# Fitting a nanobody to Alicyclobacillus hydroxyisourate hydrolase

This site on hydroxyisourate hydrolase from Alicyclobacillus poses a problem of mixed chemistry. Leucines and aromatic rings lie among exposed backbone, hydroxyl groups and an arginine, and a binder has to cover the greasy parts without stranding polar groups away from water. All structures and binding effects here are computed, not measured.

Target sequence: MGDRDMMSGCITTHILDLAQGLPAGGIEVELWRLVPQREPYRVCKCRTGPDGRPPQPLSEGHAIETGEYEIVLHTKAYYAATGGLFSAETIFPVARVRFHINDPSQHYHIPVLITPSSFTAYRGS

Starting nanobody: QVQLVEYGGGSVQAGGYLRLSCVASGSVSSIVFTGWYRQAPGKERELVASINFLGITNYADSVKGRFTISRDNAKNTVYLQMNSLKPEDTAVYYCAAITIRDLDGRYWGQGTQVTVSS

The predicted pose of the binder on its target:
């Protein structure tokens, strides 16, 4: 009876490389959970596929709680491996995107647009 | 939706210059990346210059120092200034955009011919 509610919540991402105008395939992505007055813990670690998406949601269902999460993207390693041309310009070892979940039953899609010198995150549809 | 129209193509002698314009209409505020591409006969389409919504630009090695991309947000127009043109720059030039609503695709203009004679 609660299966629809359990299946509705998820955290997803999509990484676009705006220096090349291409999906960021093969970038390492982590999701962290941050609980006040406790050690942060890693919920998952994966690599994006050729379309710039993780093969599975970063978290889903009952695993999602109200509170703070952080997406960590290994942007410097990505640019070092993919183009070589941009590795000297990459100043962020990682990109960190902190966000708050108010309603764990919702879909939180957090795309991130990256360049060697910048990143931009937003809540997508 | 976004529509793109290119202007400014034509014929010029080697060493000359041209400025292309890419005028965007429709949901233009959703554009996060605009690129100028070119396709010579028998060759694949290649990116020559790009500008993203933060104003960060990128150039193909073959055009660095000769081409400059810029943007006028009041006119929803992206320009490609092409200086020191060479016969090898002869191609159809296309403008393309990526929108925040669809990161998987690109919107393309119809193209404008650039011909550089020796």
């Amino acid at each position: 009876m609660g299966d629809r509610d359990m299946m509705s919540g998820c955290i997803t991402t999509h990484i676009l490389d705006l220096a090349q105008g291409l999906p960021a395939g093969g970038i390492e992505v982590e999701l962290w959970r941050l609980v006040p007055q406790r050690e942060p813990y890693r919920v998952c670690k994966c690599r994006t596929g050729p379309d710039g998406r993780p093969p599975q949601p970063l978290s889903e269902g009952h695993a999602i709680e109200t509170g703070e999460y952080e997406i960590v993207l290994h942007t410097k390693a990505y640019y070092a491996a993919t183009g070589g041309l941009f590795s000297a310009e990459t100043i962020f070892p990682v990109a960190r995107v902190r966000f708050h979940i108010n309603d764990p039953s919702q879909h939180y899609h957090i795309p991130v647009l990256i360049t060697p010198s910048s990143f931009t995150a937003y809540r997508g549809s | 939706q976004v529509q793109l129209v290119e202007y400014g193509g034509g014929s010029v002698q080697a060493g000359g210059y041209l400025r292309l314009s890419c005028v965007a209409s429709g949901s233009v505020s959703s554009i996060v990346f605009t690129g100028w591409y070119r396709q010579a006969p028998g060759k694949e389409r290649e990116l020559v210059a790009s500008i993203n919504f933060l104003g960060i630009t990128n150039y193909a090695d073959s055009v660095k120092g000769r081409f400059t991309i810029s943007r006028d947000n009041a006119k929803n127009t992206v320009y490609l200034q092409m200086n020191s043109l060479k016969p090898e720059d002869t191609a159809v030039y296309y403008c393309a955009a990526i929108t925040i609503r669809d990161l998987d695709g690109r919107y393309w203009g119809q193209g404008t011919q650039v011909t550089v004679s020796s």

Numbering runs sequentially along each chain rather than following an antibody scheme. Each mutant is built on the running best and compared with it, beginning with the starting nanobody.

## CDR3 near target R53 and L16

D104W, in the binder's CDR3, is predicted to destabilize the complex. The aspartate forms a salt bridge with target R53, which a neutral indole cannot replace. The mutant has no reliable binding geometry, so lost charge pairing is an inferred cause.

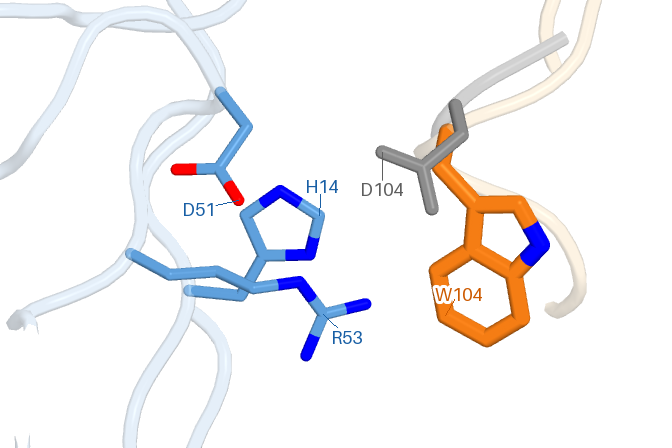
D104W near target H14, D51 and R53, with the old side chain gray, the new one orange and target residues blue. Here and below, any dashes link polar atoms that lie close in one sampled model; the text follows the consensus of the predictions, so the two can differ.

With L103R, the prediction is a less stable complex. The binder's leucine lies against target L16 and L113. Where arginine would settle is uncertain, but these hydrocarbon neighbors offer nothing to compensate its charge.

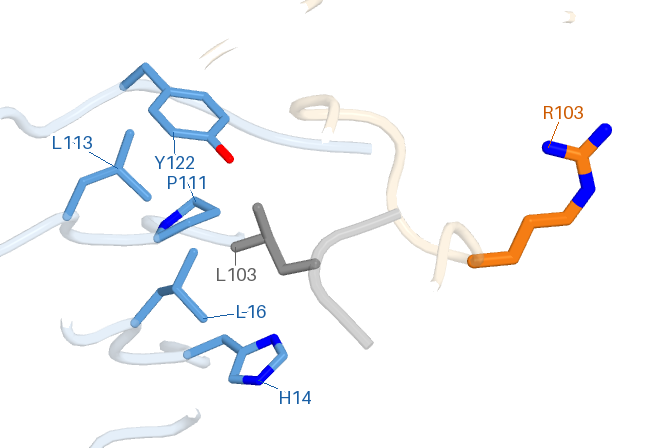
L103R overlaid on the earlier pose, near target L16, P111 and L113.

Combining F33N, F53D and D104W is predicted to destabilize the complex. Binder F33 in CDR1 covers target L18 and G21, while binder F53 in CDR2 meets target L18, L113 and T120. Both rings give way to small polar groups, and no dependable pose emerges. Since D104W is unfavorable alone, the cost of losing either ring remains unknown.

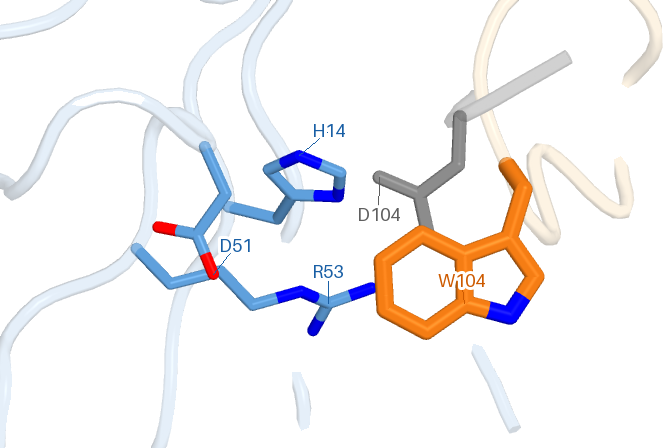
The D104W edit of this mutant, near target H14, D51 and R53.

L103A also lowers predicted stability. Its placement is unresolved, but a methyl group probably cannot reach target L16 and L113 as leucine does. Taken with L103R, this suggests that the position needs both nonpolar character and adequate size.

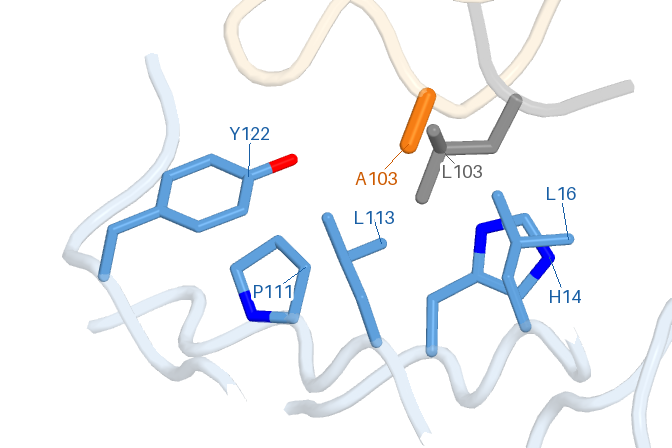
L103A near target L16, P111 and L113.

## CDR1 and the surface around target L18 and G21

F33K, I100L and R106N together are predicted to destabilize the complex. Lysine replaces the ring over target L18 and G21. In CDR3, leucine changes the branching of a residue that touches target Y122 and hydrogen-bonds to it through the backbone, while asparagine shortens one that bonds to the target G21 backbone. The new contacts are unclear, and no single edit can be blamed.

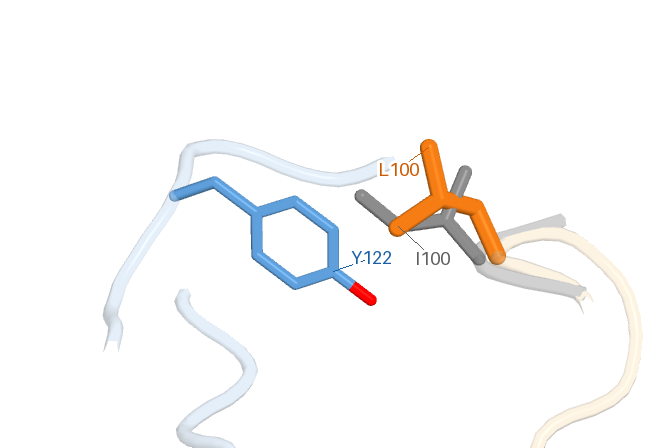
The I100L edit overlaid on the earlier pose, beside target Y122.

A less stable complex is predicted for V32T. Binder V32 nestles against target L18 and L113, and threonine has nearly the same shape with a hydroxyl in place of a methyl. The pose becomes uncertain, plausibly because that hydroxyl would give up water without finding a partner.

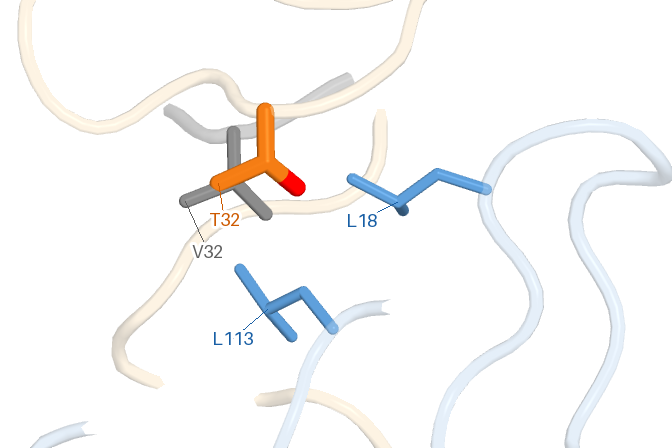
V32T beside target L18 and L113.

The mutant carrying V32A, F33R and I56L is predicted to destabilize the complex. It shrinks one binder contact with target L18, puts charge into another, and reshapes a CDR2 residue that only grazes target T115, S117 and S118. Poorer coverage of the leucine is a reasonable guess, but there is no trustworthy pose and the edits are not separated.

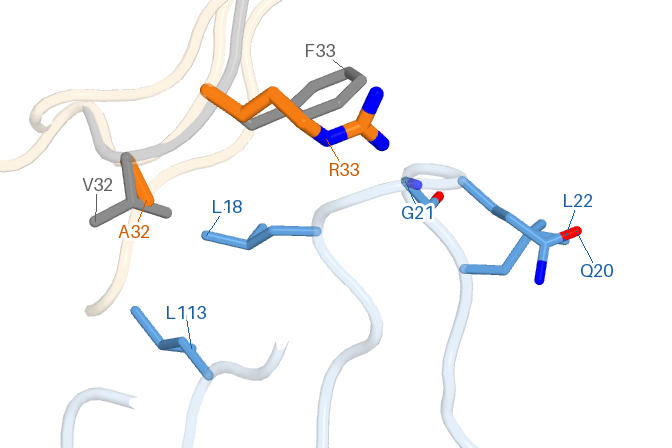
F33R and V32A overlaid on the earlier pose, near target L18, Q20, G21 and L113.

L54N, N58F and L103D jointly reduce predicted stability. In CDR2, binder L54 skims target S118 and T120, and binder N58 touches target F86. The mutant cannot be placed with confidence. A carboxylate facing target L16 and L113 is a likely liability, in line with the other edits at 103, and could mask whatever the CDR2 edits do.

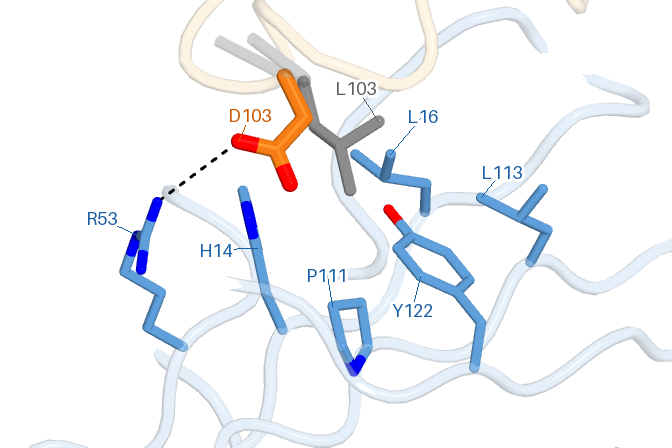
The L103D edit near target L16, R53, L113 and Y122.

I98D is predicted to destabilize the complex. This CDR3 isoleucine rests on target L16 and G21. Although the new arrangement is undetermined, aspartate would presumably be costly to bury on a surface with no positive charge to meet it.

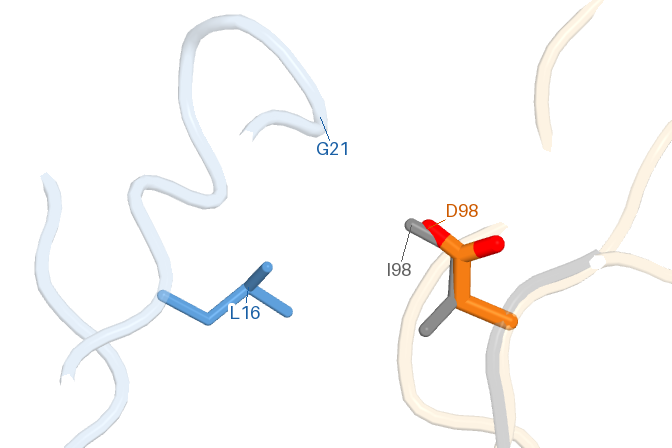
I98D overlaid on the earlier pose, beside target L16 and G21.

F33Y is predicted to stabilize the complex, and it becomes the running best. Tyrosine keeps the ring's contact with target G21 but gives up target L18, which binder N52 now touches. The added hydroxyl shows no hydrogen bond to the target in this model, so the contacts do not clearly explain the gain.

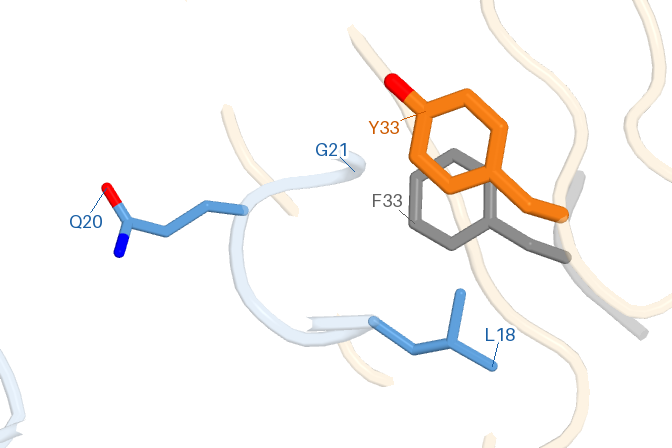
F33Y near target L18, Q20 and G21.

## CDR3 beside target R53 and Y122

On the F33Y background, D104N is predicted to destabilize the complex. Asparagine is about the size of aspartate but cannot form the salt bridge with target R53, and the pose is no longer well defined. With both a similar and a much larger neutral residue disfavored, the charge itself probably matters.

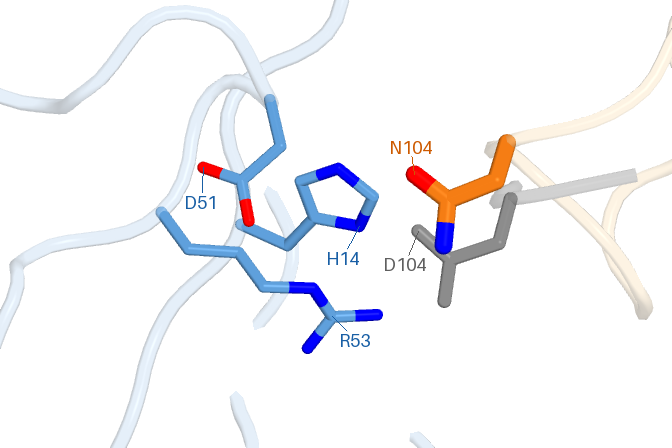
D104N near target H14, D51 and R53.

For I100P, the predicted destabilization is large. In the running best, binder I100 touches target L113 and Y122 and makes a backbone hydrogen bond to the latter. Proline alters the side chain, removes the backbone NH and restricts the loop's shape. Without a credible pose, these possible causes cannot be told apart.

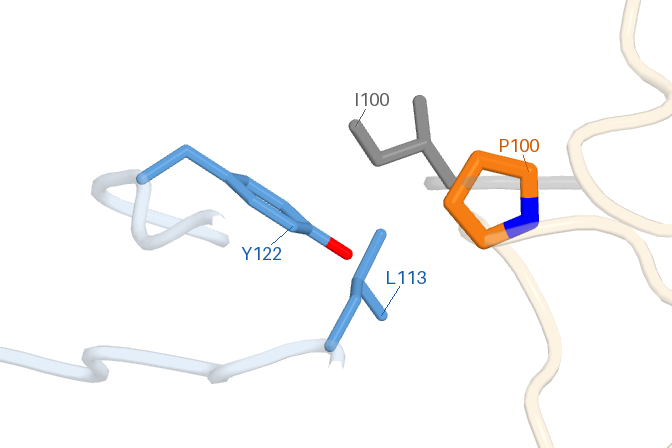
I100P beside target L113 and Y122.

## CDR2 and CDR1, from target F86 to L18

Together, V32I, N58Y and R106K are predicted to stabilize the complex greatly, and all are carried into the new running best. Binder V32 now touches only target L18, whereas isoleucine reaches L113 as well. Binder N58 merely brushes target A19 and Q20, whereas tyrosine fits against target A19, F86, T115 and P116 and hydrogen-bonds to T115. Lysine at 106 preserves the bond to the target G21 backbone.

Elsewhere, binder framework residue L47 gains contact with target Q20, binder I56 leaves target T115, and binder I100 loses its backbone bond to target Y122. The tyrosine's ring and hydroxyl look well suited to their mixed surroundings, but the credit belongs to the combination.

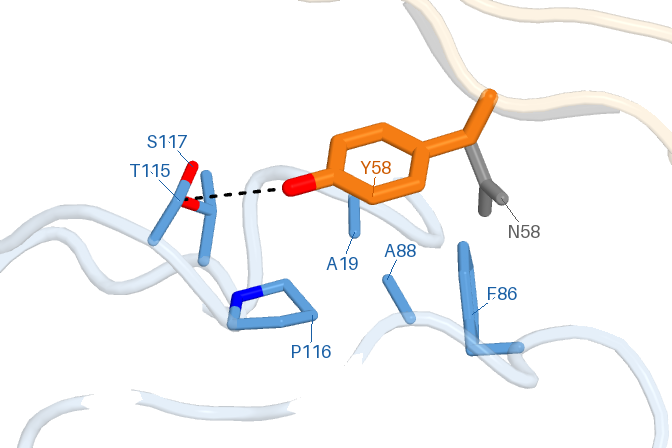
N58Y near target A19, F86, T115 and P116, with the old binder overlaid on the new pose.

Y33V sharply destabilizes the predicted complex. In the running best, binder Y33 spans target L18, Q20 and G21 and hydrogen-bonds to the Q20 backbone. Valine has neither the reach nor the hydroxyl, which may be why no convincing pose remains.

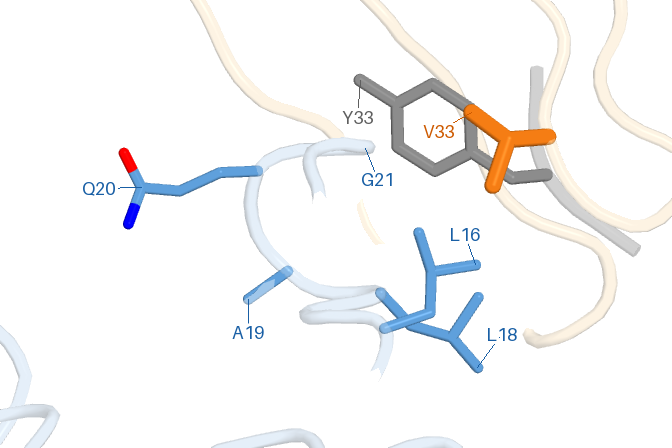
Y33V near target L18, Q20 and G21.

N52W is predicted to destabilize the complex severely. The small asparagine in the binder's CDR2 sits against target L18. Tryptophan is more hydrophobic but may simply be too large for the space, although the uncertain pose cannot confirm a clash.

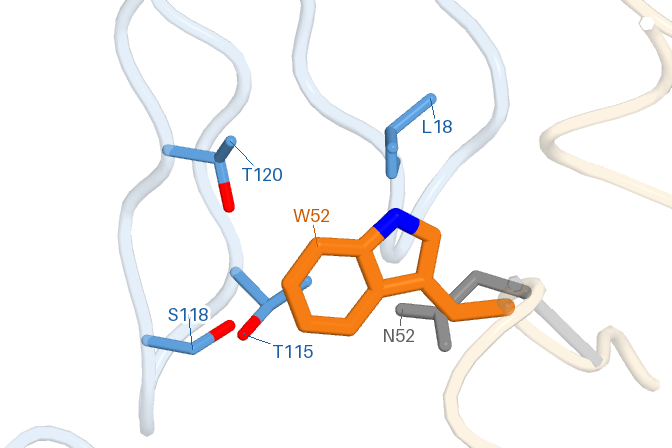
N52W near target L18, T115, S118 and T120.

I32Y brings a large predicted loss of stability. Isoleucine contacts both target L18 and L113, while tyrosine retains only L113. Binder Y58 gains a hydrogen bond to target S117, evidently without making up the difference. A compact aliphatic group seems to fit these leucines better than a long phenol.

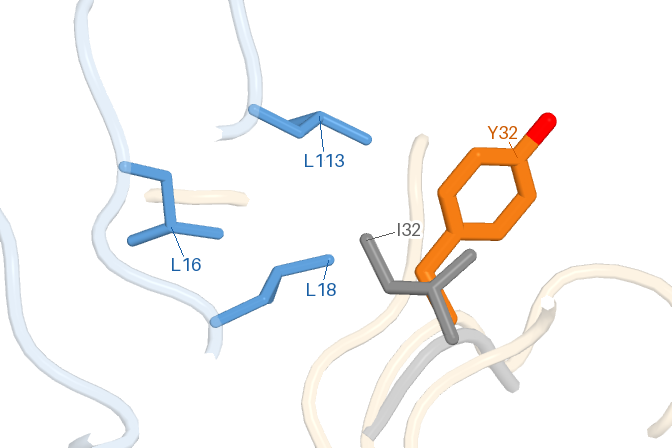
I32Y near target L16, L18 and L113.

## What this target wants from a binder

The best design overall carries V32I, F33Y, N58Y and R106K. It has a confidently modelled interface and is predicted to form a far more stable complex than the starting nanobody.

Final nanobody: QVQLVEYGGGSVQAGGYLRLSCVASGSVSSIIYTGWYRQAPGKERELVASINFLGITYYADSVKGRFTISRDNAKNTVYLQMNSLKPEDTAVYYCAAITIRDLDGKYWGQGTQVTVSS

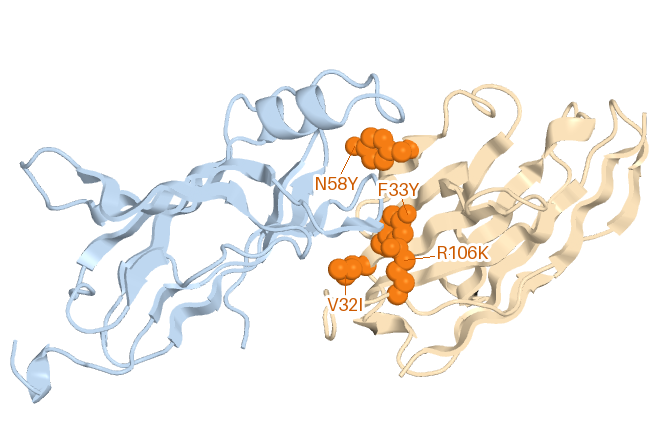
The final complex, with the target pale blue, the binder pale orange and side chains that differ from the start as orange spheres.

The predictions favor well-fitted nonpolar coverage of target L16, L18 and L113, supplied by branched aliphatic residues at binder positions 32, 98 and 103. Binder F53 adds a ring to that patch and I100 touches target Y122, though only proline is tested alone at 100 and no edit is isolated at 53.

Around the patch, the favored design has tyrosine at binder 33, reaching the target Q20 backbone, and at binder 58, beside target F86 and T115. It keeps a negative charge at binder 104 for target R53, and a long donor at binder 106 for the target G21 backbone. Binder S50 also hydrogen-bonds to the target A19 backbone.

The predictions argue against polar or charged groups at binder 32, 98 and 103, trimming the side chains at 33 or 103, and neutralizing 104. They also disfavor proline at 100 and bulky aromatics at 32 or 52.